# Fitting a nanobody to a bacterial nucleotidyltransferase domain

How does one binder cover greasy side chains, exposed backbone and a cluster of acids at once? Nonpolar groups benefit from burial, while polar groups stripped of water need new partners. That is the problem posed by this site on a nucleotidyltransferase domain-containing protein from Bacteroidales.

Target sequence: MSTGLSELHVNILKTLCRHYPEIESIVLFCSRAKGCAKQGSDIDIAIKGAHVSLDTIMHLCSELEESTLPFFVDVLHYDTIKNHALQEHIGNVGITL

Starting nanobody: QVQLVESGGGLVQTGGSLRLSCAASGRTSDILITGWFRQAPGKEREFVSSISSSGDYTFYANSVKGRFTISRDNAKNTVYLQMNSLKAEDTAVYYCAAADAYVGYRGRSYGYAYWGQGTQVTVSS

Predicted structure:
Amino acid sequence: MSTGLSELHVNILKTLCRHYPEIESIVLFCSRAKGCAKQGSDIDIAIKGAHVSLDTIMHLCSELEESTLPFFVDVLHYDTIKNHALQEHIGNVGITL
Amino acid sequence: QVQLVESGGGLVQTGGSLRLSCAASGRTSDILITGWFRQAPGKEREFVSSISSSGDYTFYANSVKGRFTISRDNAKNTVYLQMNSLKAEDTAVYYCAAADAYVGYRGRSYGYAYWGQGTQVTVSS
């Protein structure tokens, strides 16, 4: 599986997400609308889990910001996406970590 | 199904203040997060601030922390951005946006389903 991230950075992401047992999986993706290449060090992830709350997302974002990762991570809760085209896009092009 | 209308933009001198308003109408009960983004000429749109529909969570980009305050008035379905100590680099078109999914505070536009038309803020010396 090629993520474009180092093994170390992938492991940090996984470790932080495991702090929240309601997170079932983590999907790395790139939004075509803004292009990942244009953002440089920003990473987009979609979090799957039926019991993930807004509180879960906000606490995870805080931990990611305070981590040793050299880039910023944008987090989106997959299960609450109402735009089916976006949800399908993530499902089709995303890389499950 | 949700319409957002910004107001309050204008011309202001460095060090001045402006308050932006974002009035929401339509099916506003679907909104989970309302945020402000801005775009300066030749630059990509960037996150400024966001607030959850409950008001319990507020977030700010580092460049505006301590100077900008986001708030909401649920009775008016309106979100405000109080901008103090304005700098030339704050010059941009400011967009109100709303998400009907759970998104993190730094979300780059793709998680926001509804957008206003934008309001120009110009900071001059």

Numbering runs sequentially along each chain, without an antibody scheme. All structures and binding outcomes here are computational estimates, and none has been measured. Each trial makes its swaps in the reference, the best design so far, and is compared with it. A swap carries forward only when it improves on the reference.

## CDR3 and the target's strands

In trial 1, the binder carrying p.Gly111Arg is predicted to underperform the reference. Gly111, in the binder's CDR3, only grazes the target's Leu76, and with arginine no reliable pose emerges. A positive charge might seem to suit the nearby acids, but the loop may lack room for so long a side chain.

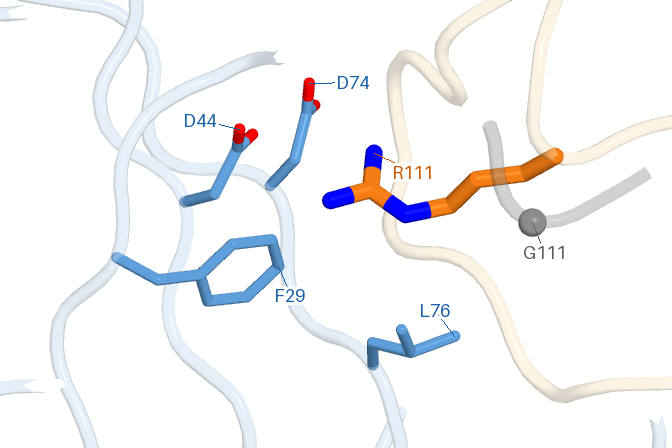
The p.Gly111Arg swap near target Phe29, Asp44, Asp74 and Leu76, with the old side chain gray, the new one orange and target residues blue. Each close-up shows one of several predicted models, with close polar atoms joined by dashes; only those that persist from model to model count as bonds in the text.

Swap in p.Gly104Leu for trial 2 and the binder ends up weaker in the prediction. The binder's Gly104 hydrogen bonds, backbone to backbone, with the target's strand residue Val75. The leucine version has no dependable pose, perhaps because a side chain obstructs that close approach.

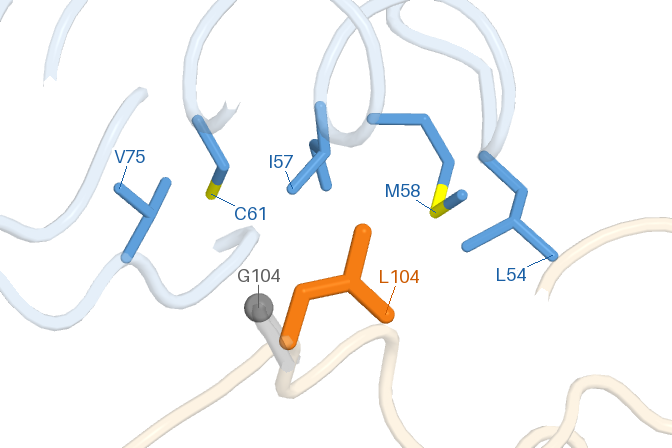
The p.Gly104Leu swap beside target Ile57, Met58, Cys61 and Val75.

My read on the prediction for trial 3, p.Tyr110Asp: probably a loss in affinity. The binder's Tyr110 lies against target Phe29, Ser31, Asp44 and Leu76 and hydrogen bonds to Asp44. Aspartate leaves the pose uncertain, plausibly because it removes the ring and brings a negative charge toward an acid.

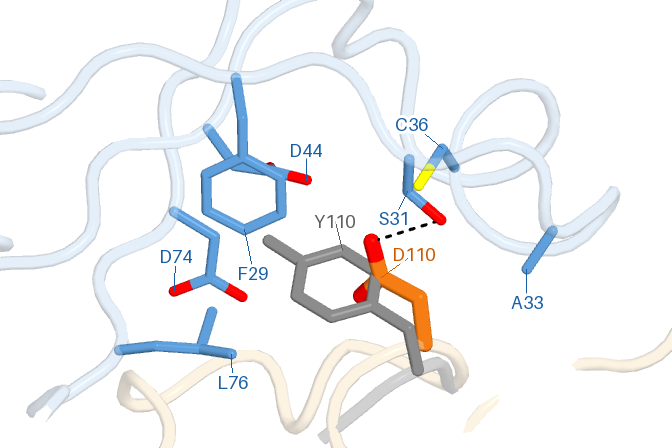
The p.Tyr110Asp swap among target Phe29, Ser31, Asp44 and Leu76.

## CDR2 and the helical edge

Computed for trial 4, p.Tyr57Ser: tighter binding to the target. The binder's Tyr57, in CDR2, merely brushes target Leu54, Asp55 and Met58, and serine keeps a light touch on Leu54 and Asp55. Elsewhere, the binder's Tyr105 gains a hydrogen bond to the backbone of target Ser62. Shedding an underused ring may let the binder settle better. This design becomes the reference.

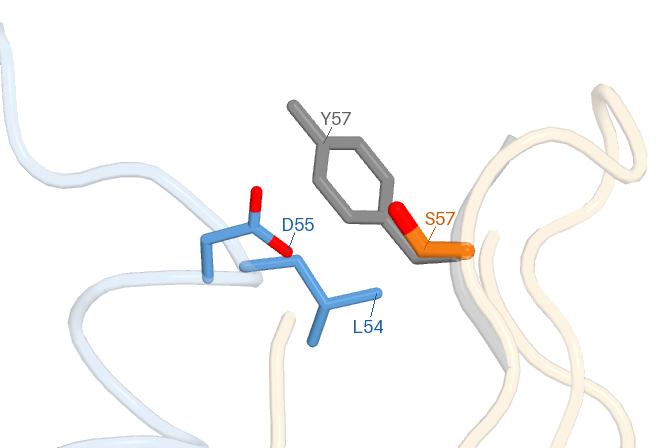
The p.Tyr57Ser swap near target Leu54 and Asp55, with the old binder laid onto the new pose.

## CDR3 across strands and helices

In trial 5, the binder carrying p.Gly104Thr + p.Tyr110Ser falls far below the reference in predicted binding. Here the binder's Gly104 pairs with target Val75, while its Tyr110 rests on target Phe29, Ser31 and Leu86. No trustworthy pose remains. Crowding the backbone pairing or losing the ring could each be responsible, and this trial cannot separate them.

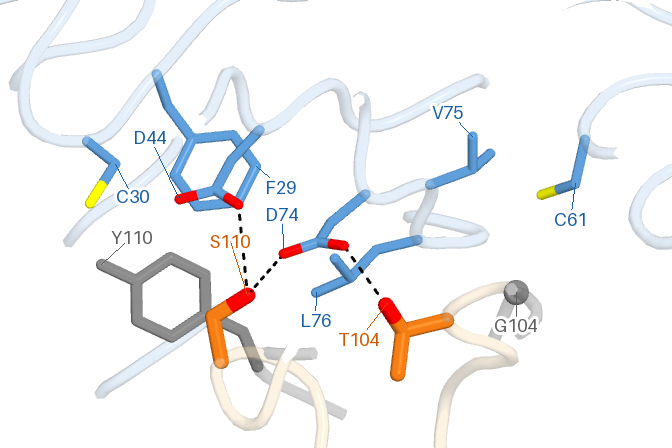
The p.Gly104Thr + p.Tyr110Ser swaps, with target Phe29, Asp44, Val75 and Leu76.

Make the swap p.Ala101Thr in trial 6 and the modelled binder ends up much weaker. The binder's Ala101 nestles against target Thr80 and Ile81, whereas threonine yields no convincing complex. Threonine branches right beside the backbone and carries a hydroxyl, and either feature may fit this spot poorly.

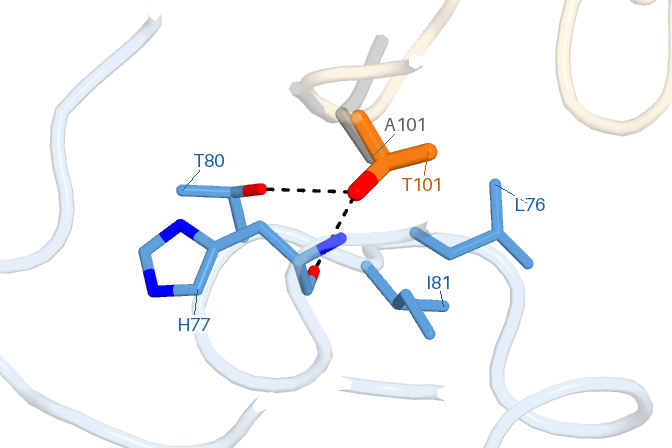
The p.Ala101Thr swap next to target Leu76, Thr80 and Ile81.

For trial 7, p.Val103Ile, I read the prediction as a probable large loss in affinity. The binder's Val103 skims target Leu54, Ile57, Met58, Val75 and Leu76, and with isoleucine the pose becomes unreliable. Such light contacts do not explain the result, though extra bulk could disturb the backbone pairing on either side.

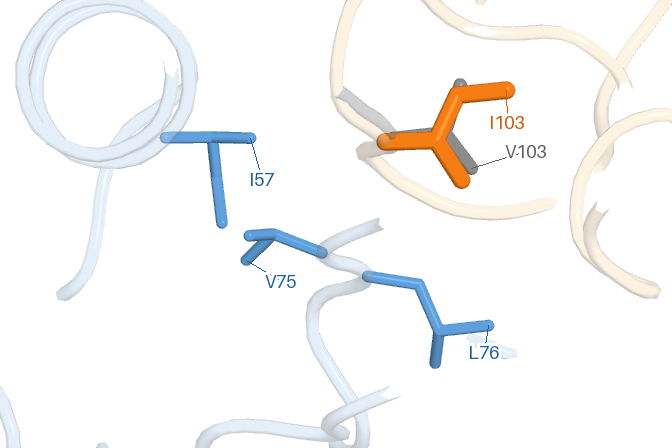
The p.Val103Ile swap near target Ile57, Val75 and Leu76.

Computed for trial 8, p.Tyr105Trp: essentially unaltered binding. The binder's Tyr105 leans on target Met58 and Cys61 and hydrogen bonds to the Ser62 backbone. Tryptophan gives up that bond but spreads onto Ser62 and Glu65 as well. The changes may cancel, and the reference keeps tyrosine.

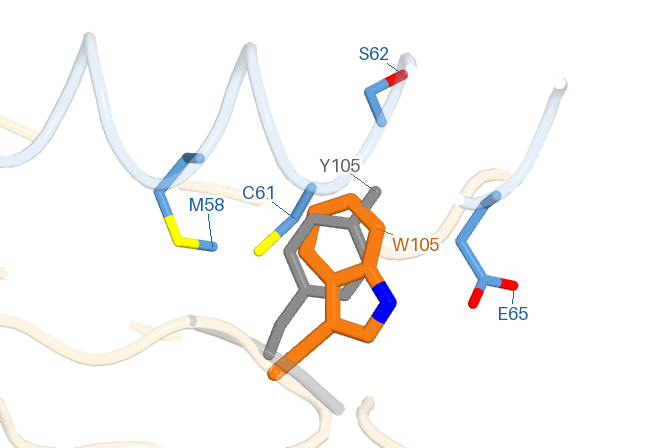
The p.Tyr105Trp swap against target Met58, Cys61, Ser62 and Glu65.

In trial 9, the binder with p.Tyr102Asn is expected to bind less well than the reference. The binder's Tyr102 packs against target Ser53, Leu54, His77 and Thr80, with hydrogen bonds involving backbone to His77 and Thr80. Asparagine gives no secure pose. It could in principle make the same backbone bonds, so the missing ring is the likelier cause.

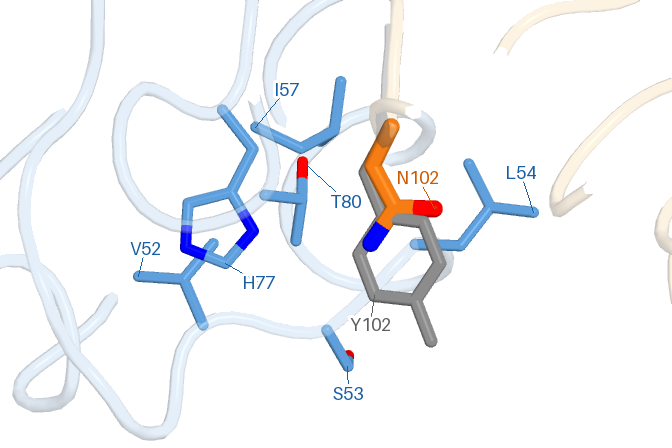
The p.Tyr102Asn swap among target Ser53, Leu54, His77 and Thr80.

Swap in p.Arg108Lys for trial 10 and the binder is predicted to bind much like the reference, which stays unchanged. The binder's Arg108, salt-bridged to target Asp42, Asp44 and Asp74 in the starting design, now only brushes Asp42 and Asp74. Lysine grazes Asp42, while the binder's Phe47 and Val103 gain packing on target Met58 and Leu76, respectively. Either base seems adequate at so loose a contact.

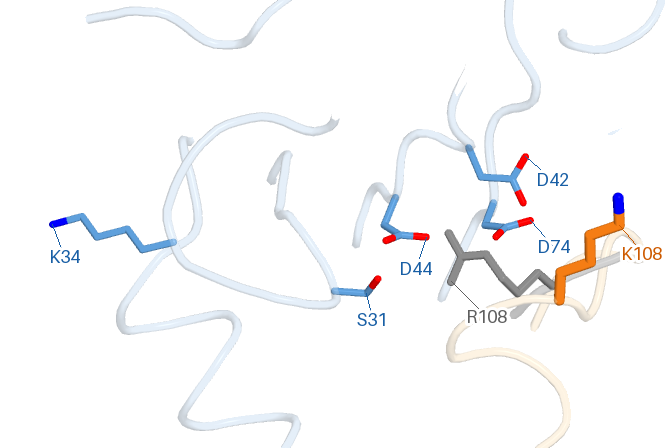
The p.Arg108Lys swap near target Asp42, Asp44 and Asp74.

## CDR1 and CDR3 along the helices

My reading of the model for trial 11, p.Leu32Phe: probably lower affinity. The binder's Leu32, in CDR1, sits on target Thr80, while phenylalanine meets Lys82 instead. The larger, flatter side chain apparently trades a good fit for a less useful one.

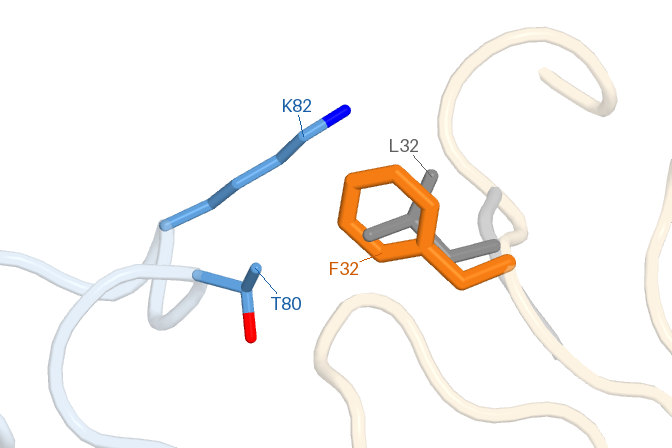
The p.Leu32Phe swap beside target Thr80 and Lys82.

Computed for trial 12, p.Tyr102Thr: much weaker binding. Threonine, like asparagine, gives no credible pose where the binder's tyrosine spans target Ser53, Leu54, His77 and Thr80. Both results suggest that a small polar group cannot replace the ring's broad surface.

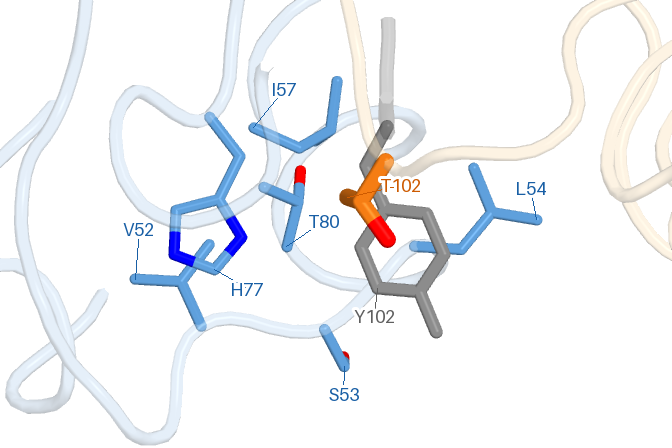
The p.Tyr102Thr swap among target Ser53, Leu54, His77 and Thr80.

In trial 13, the binder carrying p.Tyr105Asn is predicted to outperform the reference. Tyrosine's contacts with target Met58, Cys61 and Ser62 give way to a hydrogen bond from asparagine to target Glu65. The binder's Arg106 moves its salt bridge from target Glu65 to Asp42, and its framework residue Phe47 gains packing on Met58.

Since tryptophan brings no gain here, a well-placed polar group seems worth more than ring area, although the neighbors' shifts may also contribute. Asn105 joins Ser57 in the reference.

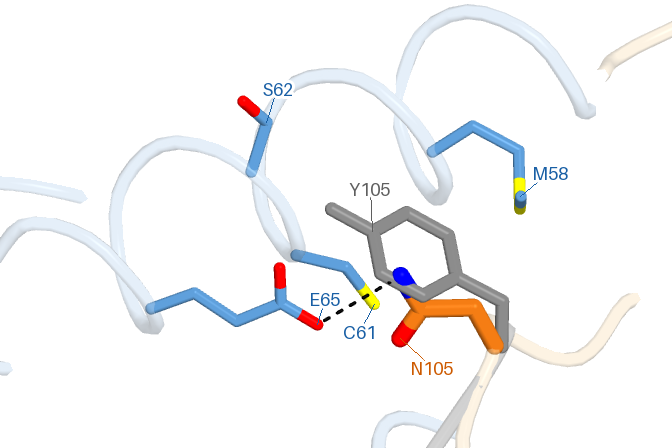
The p.Tyr105Asn swap near target Met58, Cys61, Ser62 and Glu65.

Introduce p.Ile33Val + p.Ala101Tyr in trial 14 and the binder ends up stronger in the prediction. In CDR1, valine keeps isoleucine's contact with target Leu54. In CDR3, tyrosine retains alanine's contacts with target Thr80 and Ile81 and also reaches Leu76 and Leu86. Elsewhere, the binder's Ser57 and Tyr110 gain hydrogen bonds to target Asp55 and His89, respectively. Its Asn105 now packs on target Cys61, and its Asp100 leaves target Lys82.

Covering more hydrophobic surface is a plausible explanation, but neither swap is tested alone. Since tyrosine fits at position 101, threonine's trouble there is probably shape or polarity more than size. Both swaps enter the reference.

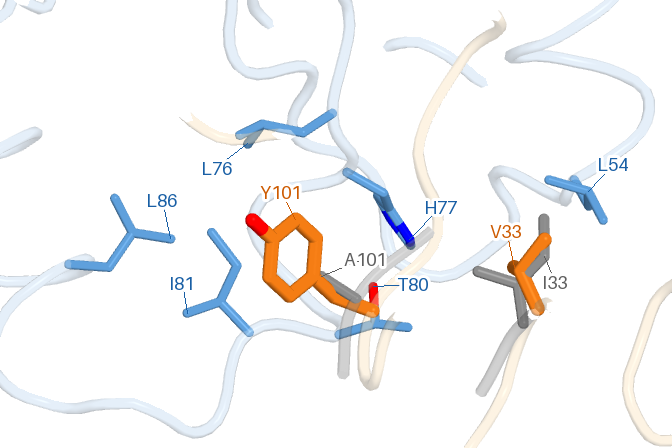
The p.Ile33Val + p.Ala101Tyr swaps, with target Leu54, Leu76, Thr80, Ile81 and Leu86.

## Loop positions bordering the interface

My read on the prediction for trial 15, p.Gly111Glu: probably a steep loss in affinity. The binder's Gly111 has no lasting target contact, yet glutamate leaves no dependable pose. Repulsion from target Asp44 and Asp74 may contribute. Because arginine also fares poorly, though, the loop may need glycine's smallness or flexibility.

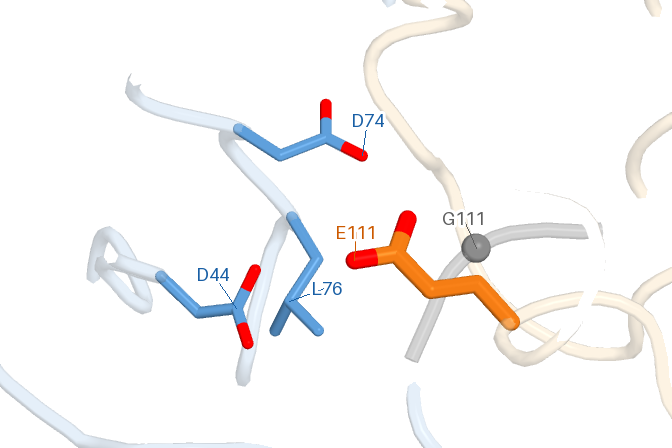
The p.Gly111Glu swap near target Asp44, Asp74 and Leu76.

Computed for trial 16, p.Ala113Gly: binding about the same. Neither residue at this CDR3 position holds a contact with the target, and the methyl group appears dispensable. The reference keeps alanine.

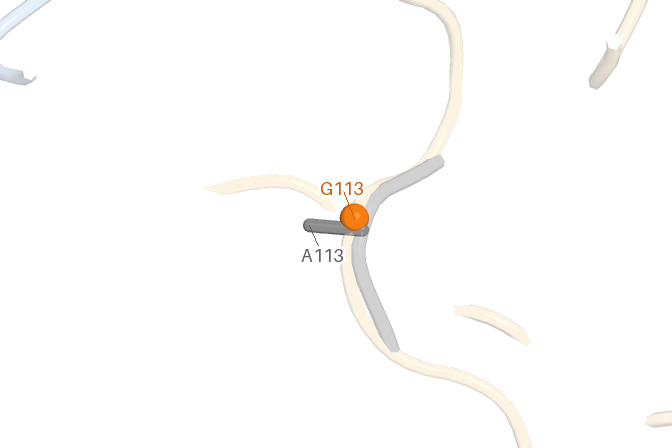
The p.Ala113Gly swap, with no target residue close enough to draw.

In trial 17, the binder carrying p.Tyr112Gly is predicted to trail the reference by a wide margin. Neither residue makes steady contact with the target. Even so, the binder's Tyr102 loses its packing on target His77, and its Asn105 loses both Cys61 and Glu65. Tyr112 probably braces CDR3, holding other residues in position.

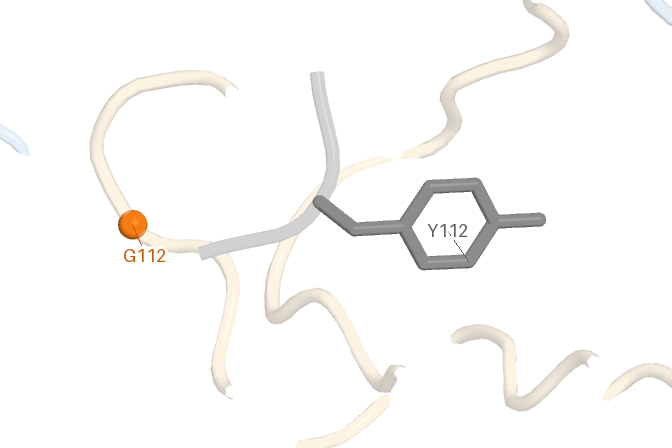
The p.Tyr112Gly swap, with the old binder laid onto the new pose and no target residue close enough to draw.

Swap in p.Asp56Gly + p.Tyr112Gly for trial 18 and the modelled binder ends up far weaker. Neither the binder's Asp56, in CDR2, nor its Tyr112 has a persistent target contact, but the double variant lacks a reliable pose. Removing Tyr112 is already costly alone, so the part played by Asp56 remains unclear.

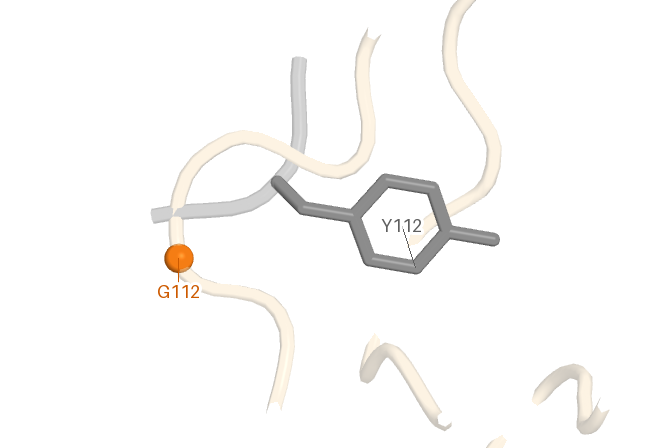
The p.Tyr112Gly swap of this pair, with no target residue near enough to draw.

For trial 19, p.Thr34Met + p.Gly111Glu, my read of the prediction is a probable heavy loss in affinity. The binder's position 34, in CDR1, has no steady target contact before or after. Glu111 sits close to the like charges of target Asp44 and Asp74. The binder's Arg108 gains a salt bridge to Asp74, but its Tyr110 loses target Phe29, Leu86 and His89. Glutamate's poor showing alone makes it the likely cause.

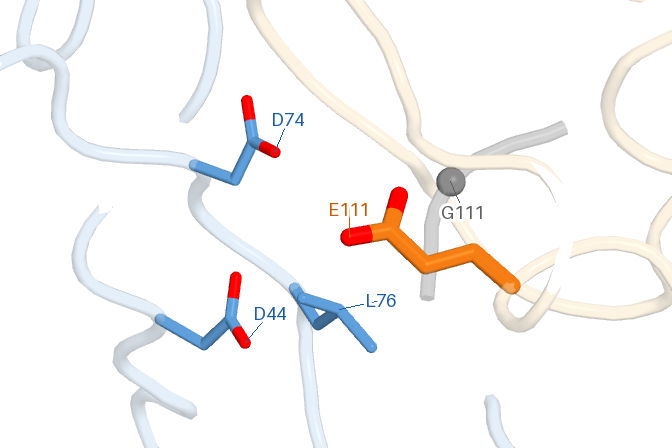
The p.Gly111Glu swap of this pair, near target Asp44, Asp74 and Leu76.

## The assembled interface

The best design overall comes from trial 14 and carries p.Ile33Val + p.Tyr57Ser + p.Ala101Tyr + p.Tyr105Asn. It is predicted to bind far better than the starting nanobody, with a confidently modelled interface.

Final nanobody: QVQLVESGGGLVQTGGSLRLSCAASGRTSDILVTGWFRQAPGKEREFVSSISSSGDSTFYANSVKGRFTISRDNAKNTVYLQMNSLKAEDTAVYYCAAADYYVGNRGRSYGYAYWGQGTQVTVSS

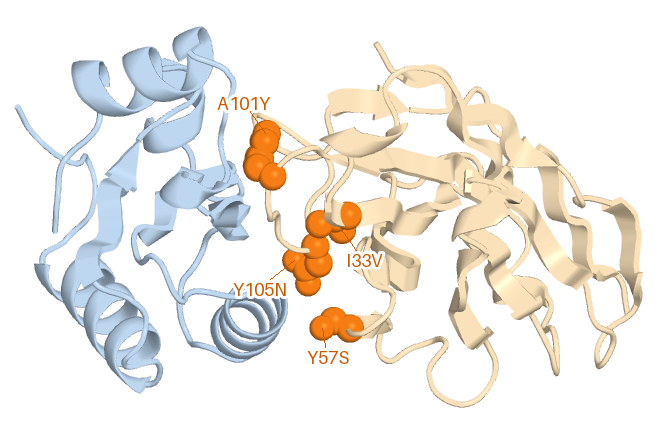
The whole final complex, with the target pale blue, the binder pale orange and side chains that differ from the start as orange spheres.

## What this target wants

The predictions favor a CDR3 that pairs its backbone with the target's Val75 and His77, using Gly104 and Tyr102, with valine between them. They favor aromatic rings at binder position 102, over target Leu54 and Thr80, and at 110, against target Phe29, Leu86 and His89. Tyr101 covers target Leu76, Ile81 and Leu86, though its benefit is seen only together with Val33.

Along the helices, the models prefer small polar side chains, with Ser57 facing target Asp55 and Asn105 facing target Glu65. The binder's Leu32 covers target Thr80, its Val33 meets Leu54, and its Phe47 and Phe59 cover Met58. Arg106 supplies positive charge to target Asp42 and Asp74, while position 108 accepts arginine or lysine.

The predictions argue against replacing the binder's Gly104 or Gly111, enlarging Leu32 or Val103, putting threonine at 101, or exchanging the rings at 102 and 110 for small polar groups. They also disfavor acids facing the target's aspartates, and they favor keeping Tyr112, which appears to support the loop without steadily touching the target.